The target is a bacterial Pleckstrin homology domain-containing protein from Paenibacillus.

Target sequence: MEFQLEVDSHVMEEIEPELNFVIDFLKQMNGSTSSFCTLAYSDYLYLQCAGSKSKMTIEYREPYKDGFKHFVIGIRSFIKISTKVSYSGGEIKVRTNEVFNFKQAEELFKTFYNERRILDKYVLRETTEMFKD

Starting minibinder: SVREQVEALARVVDAGEGSADALLDAFHDLLAAVVRERASEETRRRLFRAERRIAIKIYHELRKRRGRRR

Computed backbone of the complex, before any changes:
């Protein structure tokens, strides 16, 4: 398992990260110089986030046939208004139910770290087509 | 070489340069070359690390694709 993260505007890698290292980074995200990370089990199985500890997006990629499916993770909600999350590469356009703070993100990262899955209570909006050739 | 081209893509991605479309095109071209030339596992791994960065940019630029053909 591999953890790629932005610290002080530089990308770093942690091989076989401790869970506490991952969670501590989520608490330190600031939307600018430490503003994204990817927790990868493989090329096609990972959890990725961007933003700040108070306002981040979370994406999930899982294997499917010869490739993958890619999703934006959200909370089940009737209210899905367009909103933005800032990170070092610009602004991320998502829905209001797809914005997390670090307390909410902690559960997702712990479950993925330990079980390599997303709990059924979350909504997965598929965005696989954005990655097609 | 394929290794050198993968390093070049990684540098472009790390600098935040290029559109998501251009970076994805470059990734697919290099993946084909990695397979064709049987590049090292290290080179393949570095290519996919760059792709993780491209993936953030792809979604975050809100690409609206109707299907892209090569």
């Amino acid at each position: 398992m591999e953890f790629q993260l932005e610290v002080d505007s530089h990308v770093m890698e942690e091989i076989e990260p401790e869970l506490n290292f991952v969670i501590d980074f989520l608490k330190q995200m600031n939307g600018s110089t430490s503003s994204f990370c990817t927790l990868a089990y493989s090329d096609y199985l990972y959890l990725q986030c961007a933003g700040s500890k108070s306002k981040m997006t979370i994406e999930y990629r899982e294997p499917y046939k010869d490739g993958f499916k890619h999703f934006v993770i959200g909370i089940r909600s009737f209210i899905k208004i367009s909103t933005k999350v800032s990170y070092s590469g610009g602004e991320i356009k998502v829905r209001t139910n797809e914005v997390f703070n670090f307390k909410q993100a902690e559960e997702l990262f712990k479950t993925f770290y330990n079980e390599r899955r997303i709990l059924d209570k979350y909504v997965l909006r598929e965005t696989t087509e954005m990655f097609k050739d | 070489s394929v290794r050198e081209q993968v390093e070049a893509l990684a540098r472009v991605v790390d600098a935040g340069e290029g559109s998501a479309d251009a970076l994805l095109d470059a990734f697919h071209d290099l993946l084909a070359a990695v397979v064709r030339e049987r590049a090292s596992e290290e080179t393949r791994r570095r290519l996919f690390r760059a792709e993780r960065r491209i993936a953030i940019k792809i979604y975050h630029e809100l690409r609206k694709r109707r299907g892209r053909r090569r």

All structures and binding outcomes here were predicted in silico, and none was measured.

## Mutant 1: R53K/R69L

R53K/R69L was predicted to bind worse than its parent, the starting design. Binder R53, in helix 3, had rested against target F36, while loop residue R69 had no consistent partner. The mutant could not be placed reliably on the target. Lysine keeps the charge but lacks the flat guanidinium group that suits an aromatic ring, though either mutation could have been responsible.

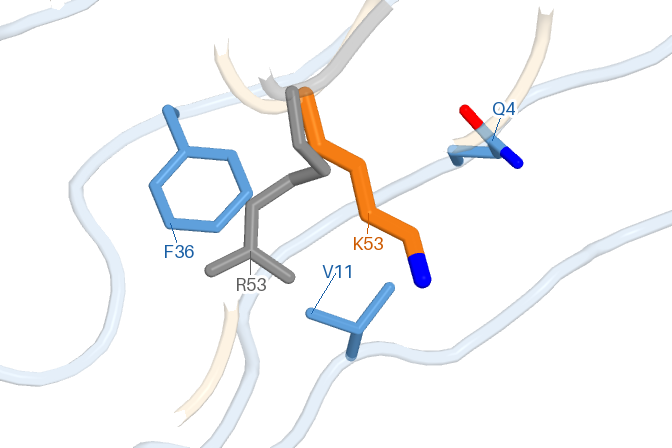
R53K with target Q4, V11 and F36, showing the old side chain in gray, the new in orange and target residues in blue. Here and below, any dashes link polar atoms that lie close in one sampled model; the discussion ignores those that don't recur across predictions.

## Mutant 2: H28F

H28F came out behind in the prediction. In the parent, H28 on helix 2 lay against target D133; with phenylalanine, no dependable binding mode emerged. A plausible reason is that a nonpolar ring makes a poor neighbor for a carboxylate.

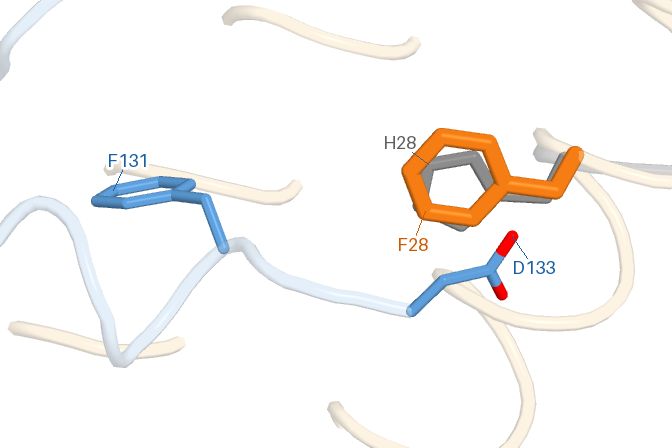
H28F laid onto the parent's pose, with target F131 and D133.

## Mutant 3: R53G

With R53G, predicted binding was worse, and the binder's placement became uncertain. Glycine removes the side chain that had covered target F36 and also tends to loosen a helix, so either effect may have contributed.

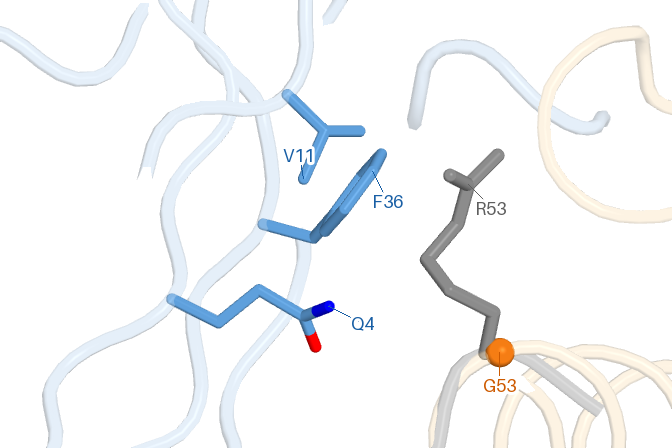
R53G laid onto the parent's pose, with target Q4, V11 and F36.

## Mutant 4: H60W

H60W fell behind the parent in the prediction. Binder H60, late in helix 3, had leaned on target Y87. The larger indole may not have fitted there, but the modelled complex was too uncertain to show it.

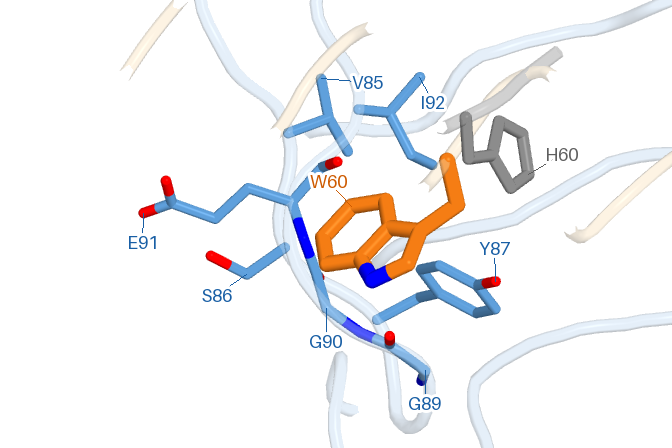
H60W on the parent's pose, with nearby target residues including Y87, E91 and I92.

## Mutant 5: R68L

R68L was predicted to bind worse. R68, in the binder's C-terminal loop, had made no persistent contact with the target, yet the mutant had no well-defined docking. The contacts did not explain this result.

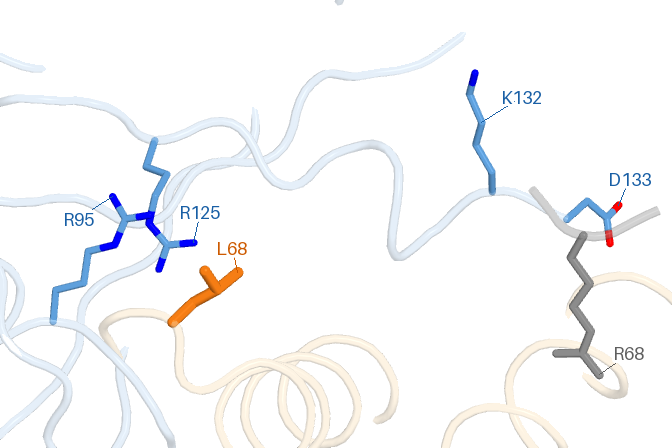
R68L on the parent's pose, with target R95, R125, K132 and D133.

## Mutant 6: R53N

The prediction put R53N behind the parent, again without a trustworthy complex. Asparagine is short and polar, and probably could not cover target F36. Together with the glycine and, less cleanly, the lysine mutant, this suggested that arginine's reach and flat tip both mattered.

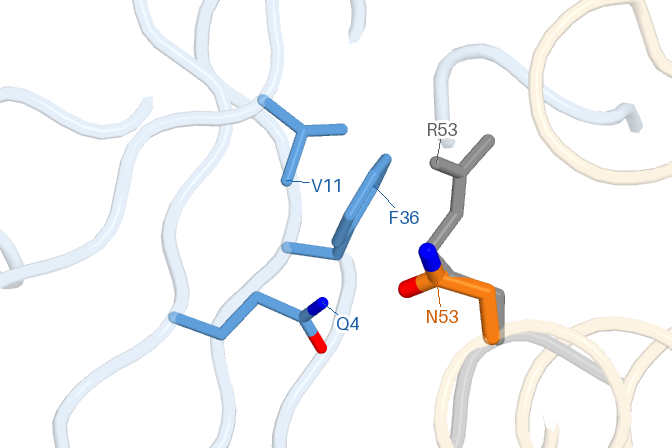
R53N on the parent's pose, with target Q4, V11 and F36.

## Mutant 7: H28L/F48R

H28L/F48R came out behind in the prediction, so the starting design remained the parent. Binder H28 had touched target D133, and F48 in helix 3 had lain against target D43 and Y44. The mutations removed a polar group at one site and an aromatic face at the other, but with no reliable placement their effects could not be separated here.

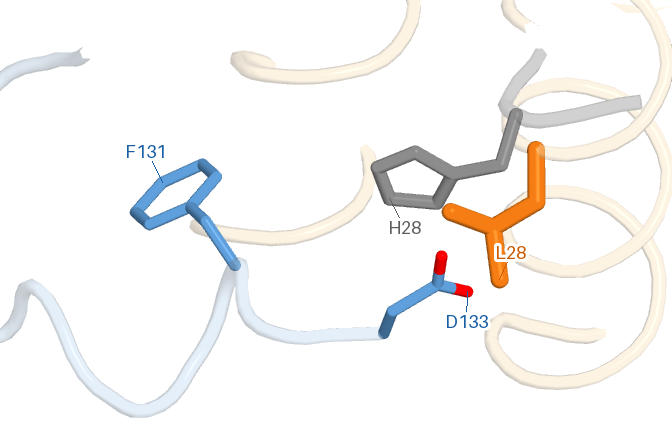
H28L on the parent's pose, with target F131 and D133.

## Mutant 8: I58L/H60A

I58L/H60A was predicted to bind far better and became the parent. In helix 3, L58 kept isoleucine's contacts with target M130 and F131. Where H60 had pressed on target Y87, A60 only grazed Y87, E91 and I92, and binder I56 now reached target I92. A small, helix-favoring residue may have let the helix settle closer, which would fit the tryptophan result, but neither mutation was tested alone.

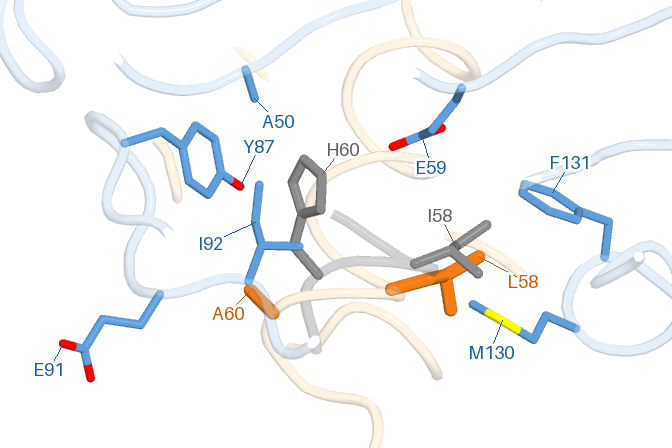
I58L/H60A with target residues including Y87, E91, I92, M130 and F131.

## Mutant 9: L58V

L58V came out ahead in the prediction and was carried forward. Valine still sat against target M130 and F131, and the differences lay elsewhere. Binder R49 gained a backbone hydrogen bond with target Q4. Binder Y59 exchanged a hydrogen bond to target T127 for one to the K93 backbone and picked up V94, while binder I56 lost target I92. The shorter side chain seemed to allow a small reseating of helix 3.

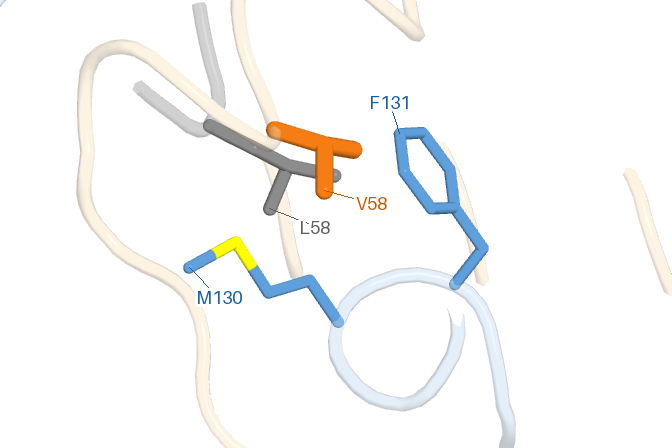
L58V with target M130 and F131.

## Mutant 10: Y59M

Predicted binding improved with Y59M, which was kept. The helix 3 tyrosine had contacted target E59, V72, I92, V94, T127 and M130, and hydrogen-bonded to R125 and the K93 backbone. Methionine retained target E59, T127 and M130 and added F131. Its flexible, nonpolar chain perhaps fitted the M130 and F131 surface well enough to outweigh the lost hydrogen bonds.

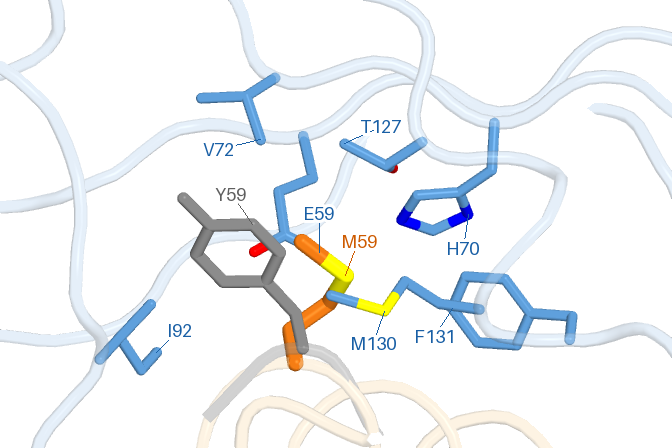
Y59M with target E59, H70, V72, I92, T127, M130 and F131.

## Mutant 11: R49Y

R49Y was predicted to bind far worse and was dropped. From helix 3, R49 had formed a salt bridge with target E2, made a backbone hydrogen bond with Q4 and lain along E13. Tyrosine found no lasting contact, the binder shifted, and its R52 came away from target Y46. This acidic patch probably needed a long, positive side chain to hold the helix in register.

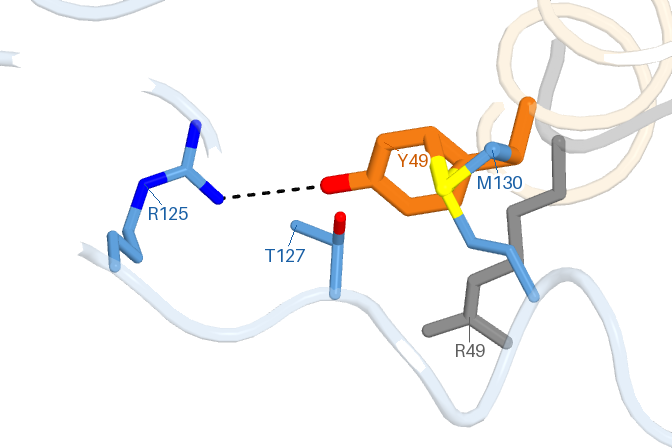
R49Y with the parent laid onto the mutant's pose, beside target R125, T127 and M130.

## Mutant 12: F48R

F48R, this time alone, came out far behind in the prediction. The new arginine formed a salt bridge with target D43 but gave up phenylalanine's contact with target Y44, and binder R44 lost its own bridge to D43. The mutation apparently sacrificed aromatic packing only to compete for a carboxylate that already had a partner.

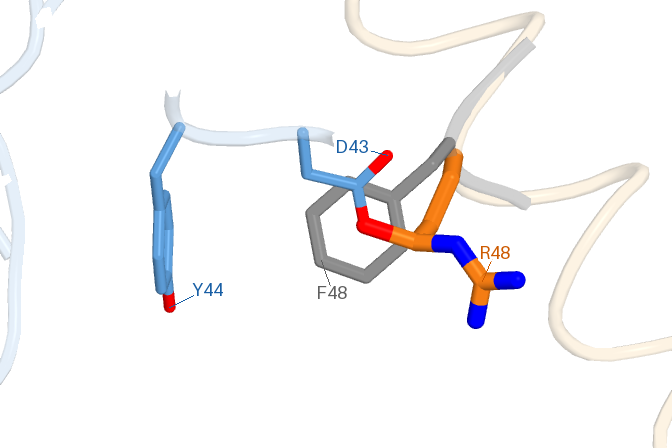
F48R with target D43 and Y44.

## Mutant 13: R65Y

R65Y left predicted binding about the same and was not kept. In the parent, loop residue R65 had lain along target K132 and D133, hydrogen-bonding to the K132 backbone and forming a salt bridge with D133. Tyrosine held none of these, suggesting that they contributed little.

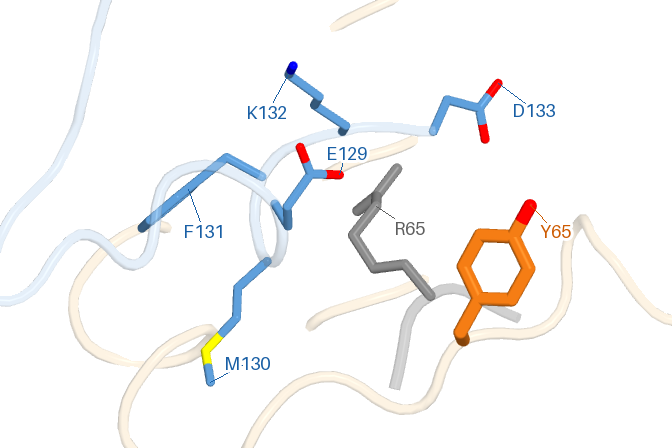
R65Y with target E129, M130, F131, K132 and D133.

## Mutant 14: R65L

R65L came out roughly level in the prediction, so R65 stayed. Like tyrosine, leucine gave up the contacts with target K132 and D133 and made no stable replacement. Charge pairs on flexible chain ends often yield little net energy, which could explain both results.

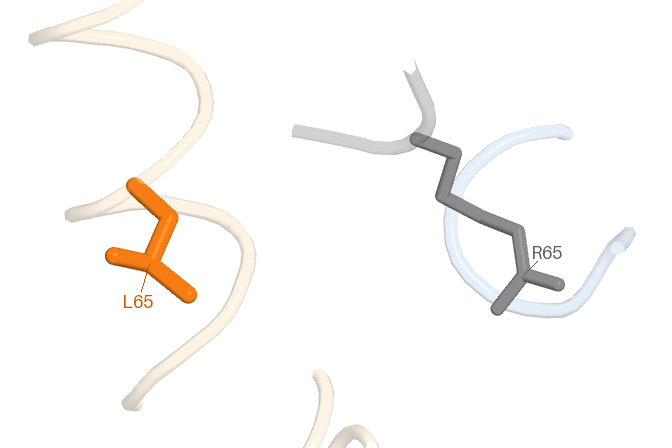
R65L with the parent laid onto the mutant's pose and no target residue near enough to draw.

## Mutant 15: H28E

H28E made no appreciable difference to predicted binding and was not adopted. The binder histidine's hydrogen bond to target D133 disappeared, and glutamate merely brushed target F131, so that bond appeared dispensable. Polarity may have mattered more here than a specific contact, although the phenylalanine and leucine mutants were made on a different parent.

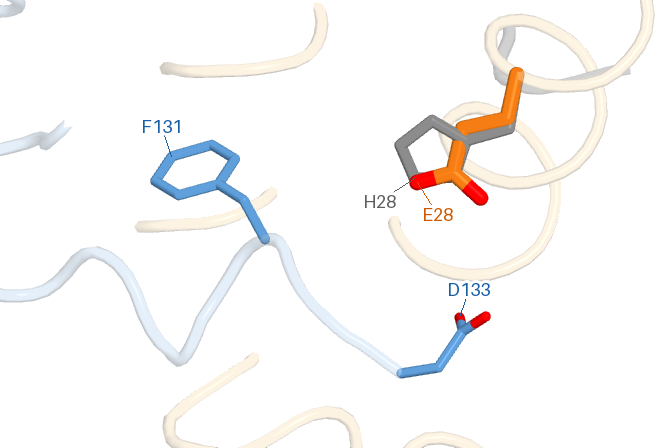
H28E with target F131 and D133.

## Mutant 16: L62G

L62G was predicted to bind better and was retained. In the loop after helix 3, L62 had rested on target K93, whereas glycine only skimmed target M130. Binder H28 gained a hydrogen bond to the target F131 backbone, and binder R49 added packing against target E2. Glycine may have eased the turn out of the helix and let other residues sit more snugly.

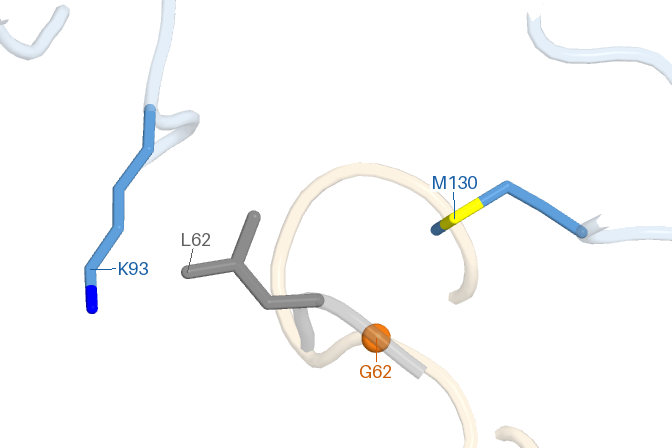
L62G with target K93 and M130.

## What this target wants from a binder

The best design was mutant 16, which carried I58V/Y59M/H60A/L62G relative to the start and was predicted to bind far better than that design.

Final sequence: SVREQVEALARVVDAGEGSADALLDAFHDLLAAVVRERASEETRRRLFRAERRIAIKVMAEGRKRRGRRR

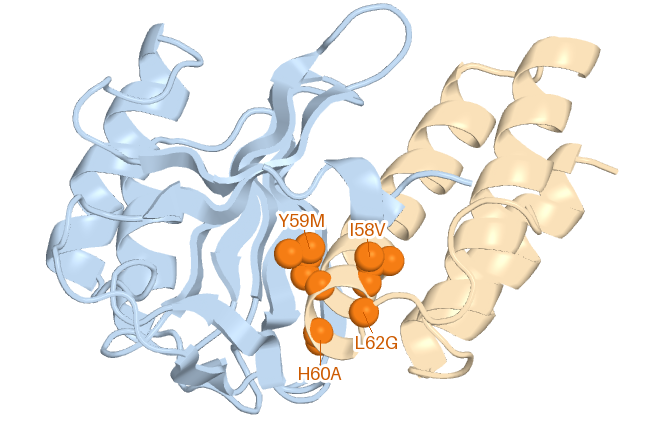
The final complex, with the target in pale blue, the binder in pale orange and side chains that differ from the start as orange spheres.

The predictions favored an interface carried by binder helix 3, with charged residues toward its beginning. Binder R44 paired with target D43, R49 and R52 with target E2, and E51 with target R61, though of these only R49 was mutated. Alongside them, the predictions preferred an aromatic F48 against target Y44 and an arginine at 53 over target F36.

Farther along, they favored modest nonpolar side chains. Binder V58 and M59 met target M130 and F131, and the unvaried L24 and A55 also touched F131. Binder I56, likewise unvaried, lay against target F36, Q48 and Y87. Small residues suited the end of the helix: glycine at 62 and probably alanine at 60, beside target Y87. Binder position 28 accepted histidine or glutamate, and 65 tolerated both replacements tried.

The predictions argued against replacing binder R49 or R53, trading F48 for a competing positive charge, placing tryptophan at 60 or phenylalanine at 28, and, for unclear reasons, putting leucine at 68. Around the end of helix 3, they appeared to reward a comfortable fit more than extra bulk or additional polar contacts.